The binder covered a surface of the target, a DUF1697 domain-containing protein from Paracoccaceae, that was built largely from loops, with helices and strands alongside. It offered exposed backbone, small hydrophobic patches and several arginines.

Target sequence: MNQTEARAVLLRGVNVGGANRLPMAGFRGLLEALGLRDVETFIQSGNAVFAGGPPDAALAPAIREAIRAAHGFAPEVFLLRLPALEAALDHPFGPEADPARIHAVFLADPAPAFDEARLLALRQDEAWCLRPGLLLLHTPSGLGRSKPAAALPRALRTPQTARNLKTVAALAGLLRSRSREDGAG

Starting binder, 64 residues: MDEERYLTEIEANGYAEAGDMRGANEVLARYRRAAGLPELPQPDPDRKRSQDEVQELIAERLSA

The predicted pose of the binder on its target:
């Protein structure tokens, strides 16, 4: 079953802030040019799933450099496997919480120092749960208006990227469909 | 408002990724009101759009 594990790639800050545009057709082509197979982009935020390729330590810098060479910016690159996505879906905020208002914040450092007091000082209706390599954040009133969300880069000083749980679930589904076919490569 | 814009774009992208353009439109309109930007007509949430068209729409709505 786990002969060659499919992976998801998530980019930080792509198609955000106006200056870091990456068309998804270009992203697909870049990944295919690196030799990745069965590439499927999952819209807007710089997400893709794929099979094959070298270990994460070699692949993440290669993706980052390919984007720099083609588009002039070098986003942080997060490579995730199905177990990490499934772990993010197992949240503690109760069955009534809207998954569009829960974000998985993937962390480059699996065990960063956490200045939780900074978030508590700003909290209104938000809740969060820190796990290895992951902060789960519930923003019932919306991510864009959340002061704790805005403080996360300072509270967890490590590269990070956020996706809501609907996106995480979709990426997990795409990885599940690829598990058996990766073994054929 | 760099951080608010950034988080709003993440939020809007999340709704669009889920096929919920009404949700994306609402988030973008709320951002514009809070930022003091001119109101814009709501995009048709049911219009079929390519990924690039959605990216352009969201970027436009976050611009002055």
């Amino acid at each position: 079953m786990n002969q060659t594990e499919a992976r998801a790639v998530l980019l930080r800050g792509v198609n955000v802030g106006g200056a870091n545009r990456l068309p998804m057709a270009g992203f697909r082509g870049l990944l295919e040019a690196l030799g990745l197979r069965d590439v499927e982009t999952f819209i807007q935020s710089g997400n893709a799933v794929f099979a094959g390729g070298p270990p994460d330590a070699a692949l993440a810098p290669a993706i980052r450099e390919a984007i720099r060479a083609a588009h002039g910016f070098a986003p942080e690159v997060f490579l995730l496997r199905l177990p990490a996505l499934e772990a993010a879906l197992d949240h503690p905020f109760g069955p009534e919480a809207d998954p569009a208002r829960i974000h998985a914040v993937f962390l480059a450092d699996p065990a960063p120092a956490f200045d939780e007091a900074r978030l508590l000082a700003l909290r209104q209706d938000e809740a969060w749960c820190l796990r290895p390599g992951l902060l789960l954040l519930h923003t019932p009133s919306g991510l864009g208006r959340s002061k704790p969300a805005a403080a996360l880069p300072r509270a967890l000083r490590t590269p990070q990227t956020a996706r809501n749980l609907k996106t995480v679930a979709a990426l997990a589904g795409l990885l599940r469909s690829r598990s058996r076919e990766d073994g054929a490569g | 408002m760099d951080e608010e814009r950034y988080l709003t774009e993440i939020e809007a992208n999340g709704y669009a990724e889920a096929g919920d353009m009404r949700g994306a439109n609402e988030v973008l309109a709320r951002y514009r009101r809070a930022a003091g930007l001119p109101e814009l007509p709501q995009p048709d949430p049911d219009r079929k759009r390519s990924q690039d068209e959605v990216q352009e729409l969201i970027a436009e709505r976050l611009s002055a």

The binder's first helix made most of the contacts, touching the target around R12–V16, F42–N47, A100–R101, G142–A150 and K166–T167. Its second helix approached target R145, and its third lay near target M24 and Q44. All structures and outcomes here were computed predictions, untested by experiment. Each mutant was made from, and compared with, the template, meaning the best binder so far.

## Mutant 1

E to Q at position 11, G to A at 14, A to V at 18 and R to K at 30 ranked far worse. The binder could no longer be placed reliably. Its E11 had hydrogen-bonded to the backbone of target L143 and G144, which a neutral amide may do more weakly. Added bulk at 14 and 18 may also have crowded target N164, K166 and T167.

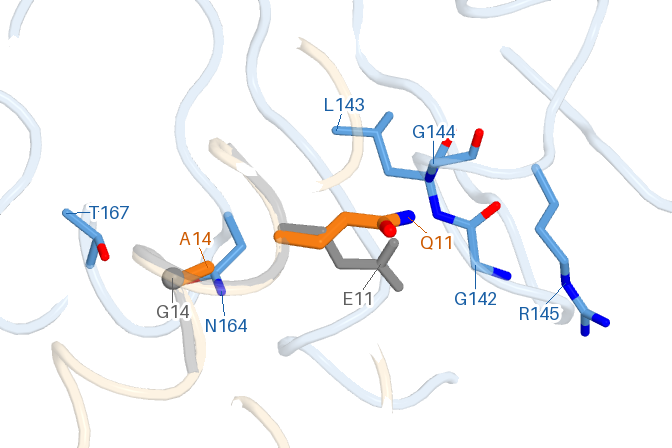
Changes to Q11 and A14, overlaid on the template's pose near target L143, G144 and N164, with old side chains gray, new ones orange and target residues blue. Here and below, any dashes link polar atoms that lie close in one sampled model; only those that persist from model to model count as bonds in the text.

## Mutant 2

E to F at positions 3 and 11, with E to L at 17, gave a large predicted loss. No dependable binding arrangement emerged. Binder E17, on the first helix, had hydrogen-bonded to target S45, N47 and T167. Hydrocarbon side chains could replace neither these bonds nor those of binder E11, which probably explained the loss.

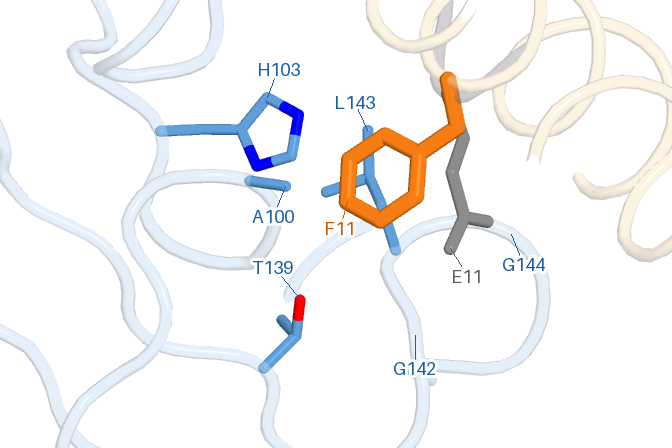
The change to F11, overlaid near target G142, L143 and G144.

## Mutant 3

With L to M at position 7, E to Q at 9, E to Y at 17 and R to G at 30, the mutant was far less likely to bind, by the model. Its placement was uncertain. Tyrosine was probably too bulky for the polar site that held binder E17, and glycine may have loosened the second helix.

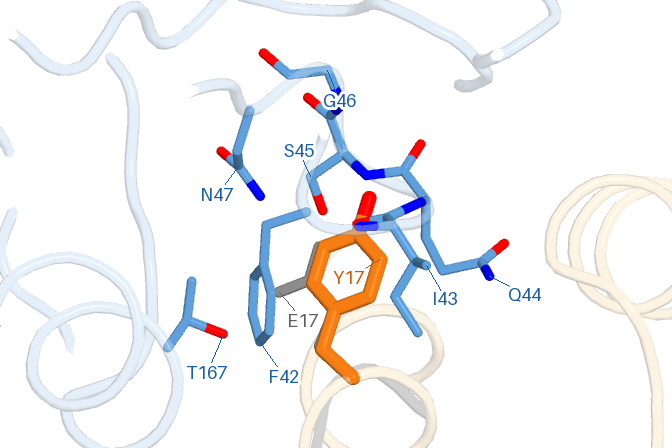
The change to Y17, overlaid near target S45, N47 and T167.

## Mutant 4

E to H at position 17, R to W at 30 and Q to S at 51 were predicted to impair binding severely. No convincing complex formed. Histidine is polar, but presumably could not reproduce glutamate's set of hydrogen bonds. Serine may also have fallen short of target M24 and I43, against which binder Q51 had rested.

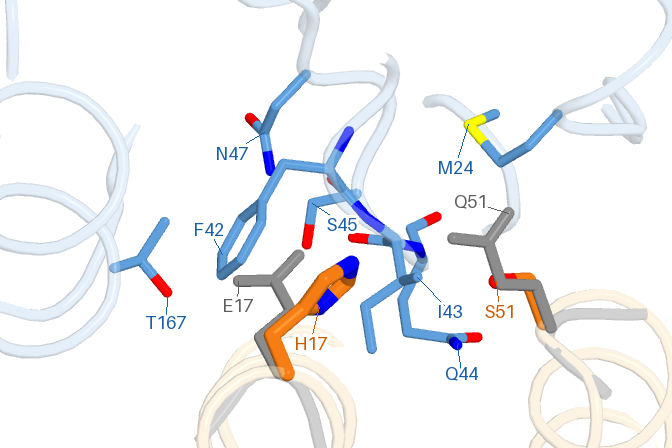
Changes to H17 and S51, overlaid near target M24, I43 and S45.

## Mutant 5

I to Q at position 10, Q to E at 51 and E to T at 60 ranked about the same and were not kept. Binder Q10 still touched target L143, E51 retained its contacts with target M24 and I43, and position 60 stayed outside the interface. Binder Y6 lost its hydrogen bond to target R12, so that bond was perhaps dispensable or offset by new ones.

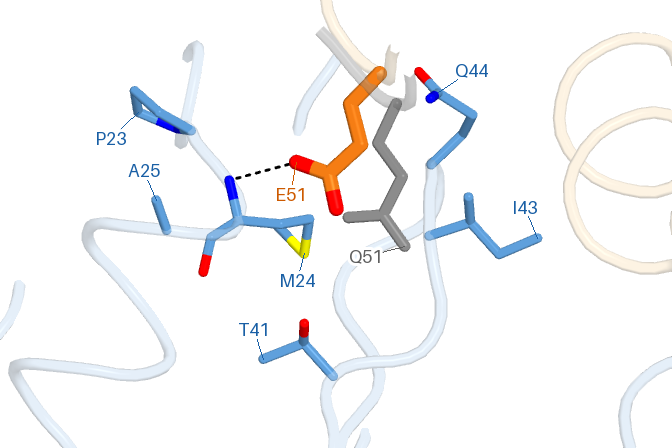
The change to E51, beside target M24, I43 and Q44.

## Mutant 6

I to L at position 10, R to K at 30, Q to E at 51 and E to N at 56 left predicted binding essentially unchanged. Binder L10 reached target A162 as well as L143, while K30 only grazed target R145 and remained positively charged. These mild changes seemed tolerated, and the starting design stayed the template.

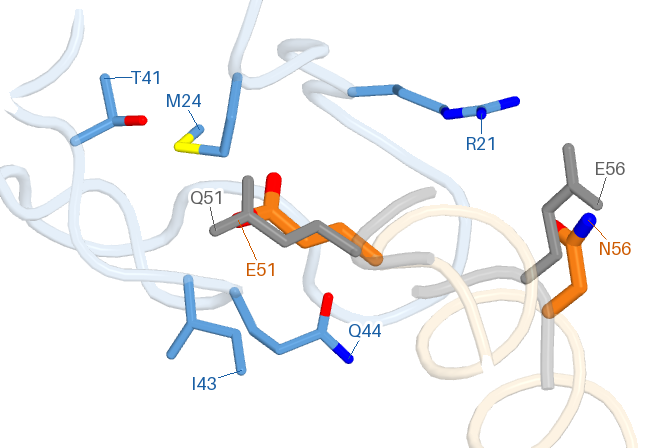
Changes to E51 and N56, beside target R21, M24 and I43.

## Mutant 7

E to R at position 3, Y to H at 6 and R to H at 30 ranked much worse. The model settled on no clear orientation. Binder Y6 had lain against target R12 and V16, and a smaller ring may have covered them poorly. Arginine at 3 also added positive charge facing an arginine-rich surface.

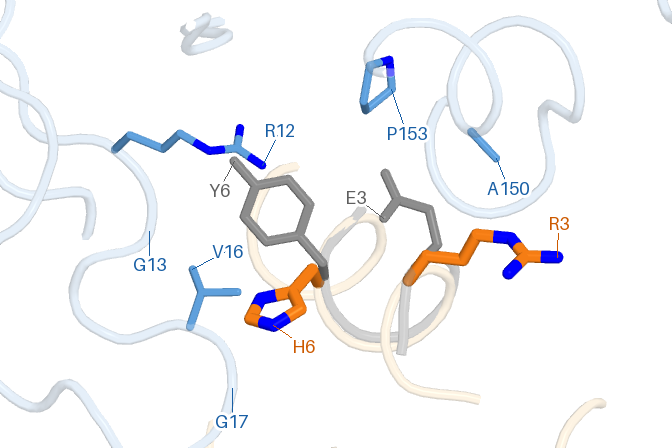
Changes to H6 and R3, overlaid near target R12, V16 and A150.

## Mutant 8

E to Y at positions 3 and 17, with Y to E at 15, brought a steep predicted loss. The binder's location became doubtful. Its Y15 had touched target A100 and hydrogen-bonded to target R101. Glutamate might suit that arginine, but any attraction apparently failed to offset losing the ring and binder E17.

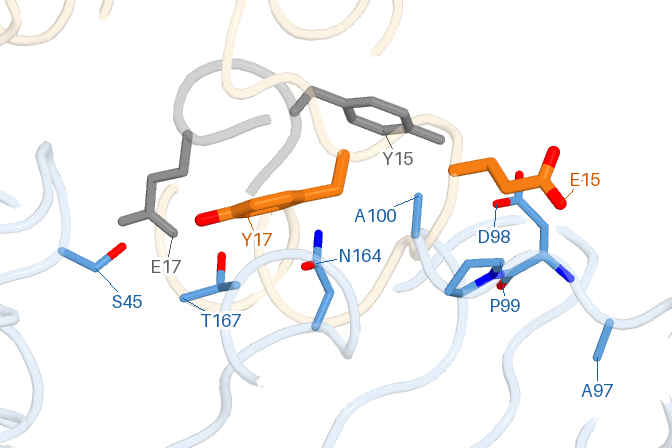
Changes to Y17 and E15, overlaid near target S45, A100 and T167.

## Mutant 9

After E to I at position 4, E to Q at 11, N to S at 13 and Y to M at 15, binding was much less likely, by the model. No reliable complex appeared, although binder E17 was intact. That glutamate seemed insufficient when the hydrogen-bonding side chains at 11 and 15 were altered.

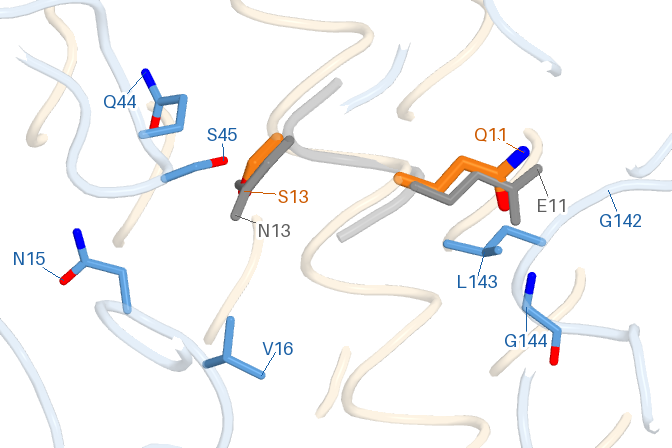
Changes to Q11 and S13, overlaid near target Q44, L143 and G144.

## Mutant 10

L to F at position 7, E to D at 11 and V to L at 54 ranked far below the template. The resulting geometry was uncertain. Aspartate kept the charge but may have been too short to reach the target backbone. Phenylalanine may have overfilled the patch formed by target L143, A149 and A150.

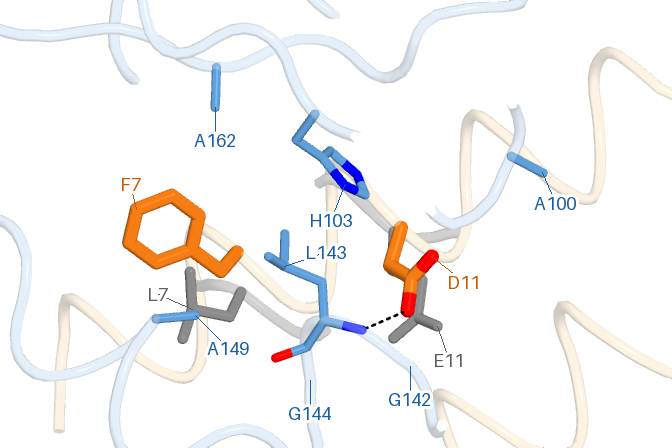
Changes to F7 and D11, beside target L143, G144 and A149.

## Mutant 11

I to R at position 10, E to D at 11 and E to L at 17 were predicted to impair binding greatly. The binder found no well-defined seat. Both glutamate networks were probably disrupted, and arginine put a charge where isoleucine had met the hydrophobic target L143.

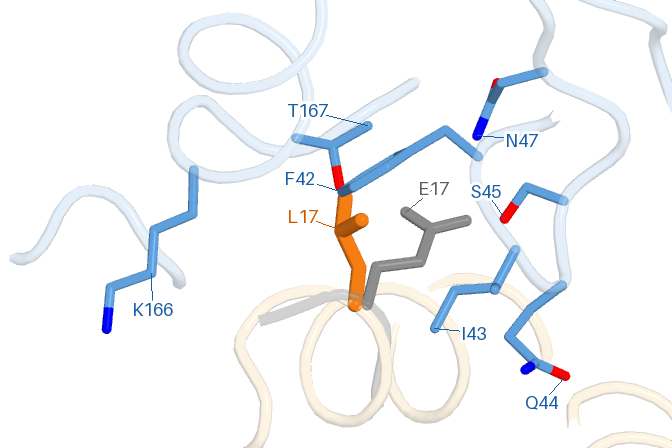
The change to L17, overlaid near target F42, S45 and N47.

## Mutant 12

E to H at position 3, E to D at 4, A to M at 16 and Q to V at 55 ranked better, and all entered the template. In the binder's opening loop, H3 now lay against target R145 instead of A150, and D4 made a backbone-to-backbone hydrogen bond with target G144. On the third helix, V55 added contact with target R21, though binder V54 lost target Q44. Binder M16 only brushed the surface. The new contacts plausibly helped, but no change was tested alone.

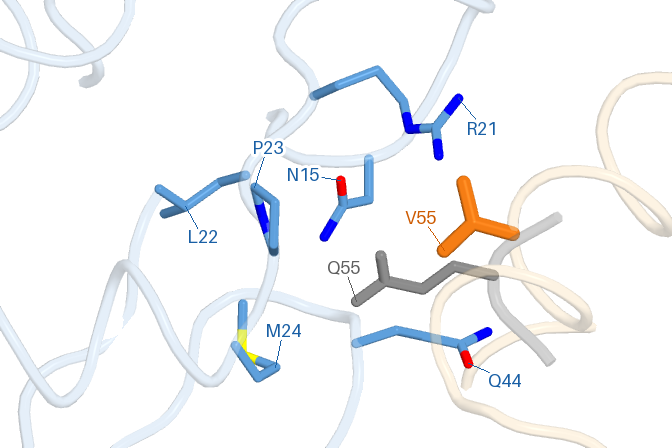
The change to V55, beside target N15, R21 and Q44.

## Mutant 13

H to Y at position 3, Y to S at 15 and E to L at 17 produced a large predicted loss against the new template. The binder sat differently, with no lasting contact from Y3 or S15. Its L17 touched target F42, but the bonds to target S45, N47 and T167 were gone, suggesting that hydrophobic contact could not replace them.

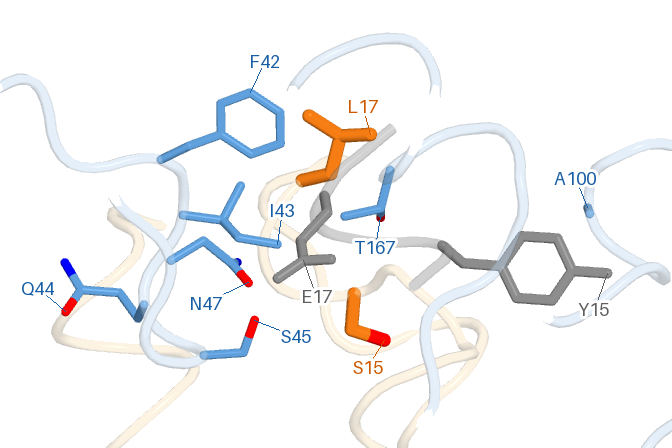
Changes to L17 and S15, with target F42, S45 and A100.

## Mutant 14

D to E at position 4, E to T at 11, Q to H at 51 and V to F at 55 ranked far worse. The model could not position this mutant with confidence. Threonine probably lacked the reach of binder E11, and two new rings may have crowded the third helix against the target.

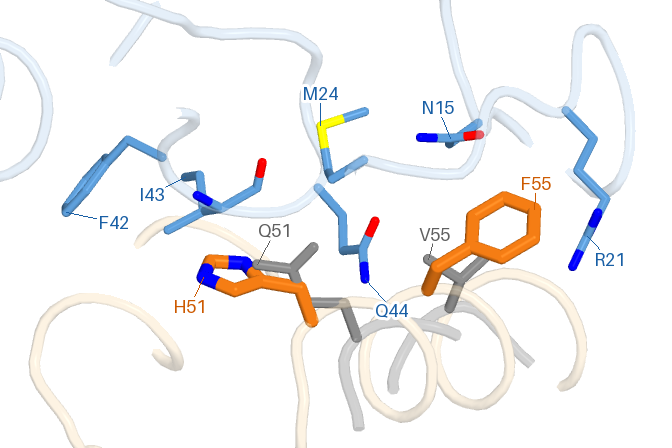
Changes to H51 and F55, beside target R21, M24 and Q44.

## Mutant 15

E to I at position 9, N to Y at 13 and R to E at 30 gave a predicted gain and were kept. Binder E30 formed a salt bridge with target R145, replacing a close approach of like charges. Binder Y13 gave up asparagine's hydrogen bond to target Q44, but spread across target N15, Q44 and S45 and bonded to the N15 backbone. Binder I9 stayed against target V16 while losing a bond to target G17. Charge pairing and broader packing were both plausible causes.

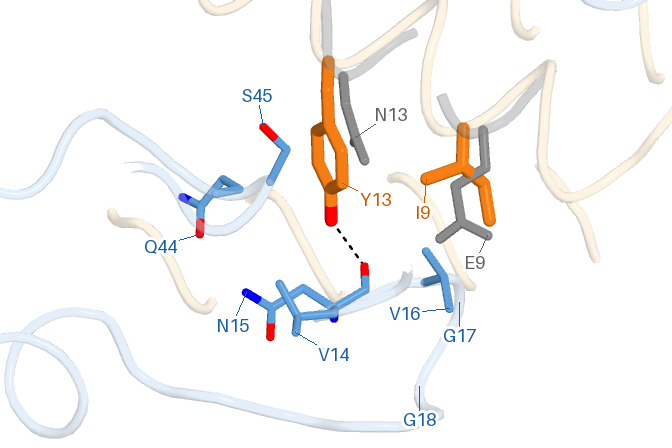
Changes to Y13 and I9, beside target N15, V16 and Q44.

## What the predictions favored

Mutant 15, which also carried the changes of mutant 12, was the best design and ranked far better than the start.

Final sequence: MDHDRYLTIIEAYGYMEAGDMRGANEVLAEYRRAAGLPELPQPDPDRKRSQDEVVELIAERLSA

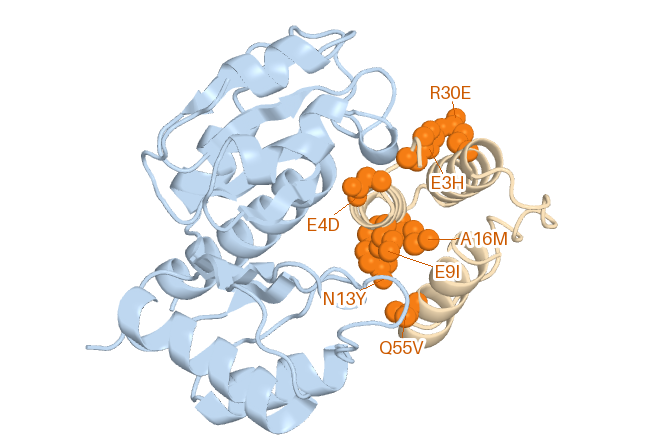
The final complex, with the target pale blue, the binder pale orange and side chains differing from the start as orange spheres.

The predictions favored a first helix with two glutamates: E11 for the backbone of target L143 and G144, and E17 for target S45, N47 and T167. Every mutant that altered either ranked far worse, though always with other changes present. Around them, the favored binder placed leucine at 7 on the hydrophobic patch and tyrosines at 6, 13 and 15 against target loops. It paired glutamates at 30 and 56 with target R145 and R21, set H3 and D4 beside target G144, and carried a compact valine at 55.

Binder positions 10 and 51 tolerated some variation. The predictions argued against shortening or neutralizing the two first-helix glutamates and, more tentatively, against large rings at 7 or 55 and positive charge facing target R145.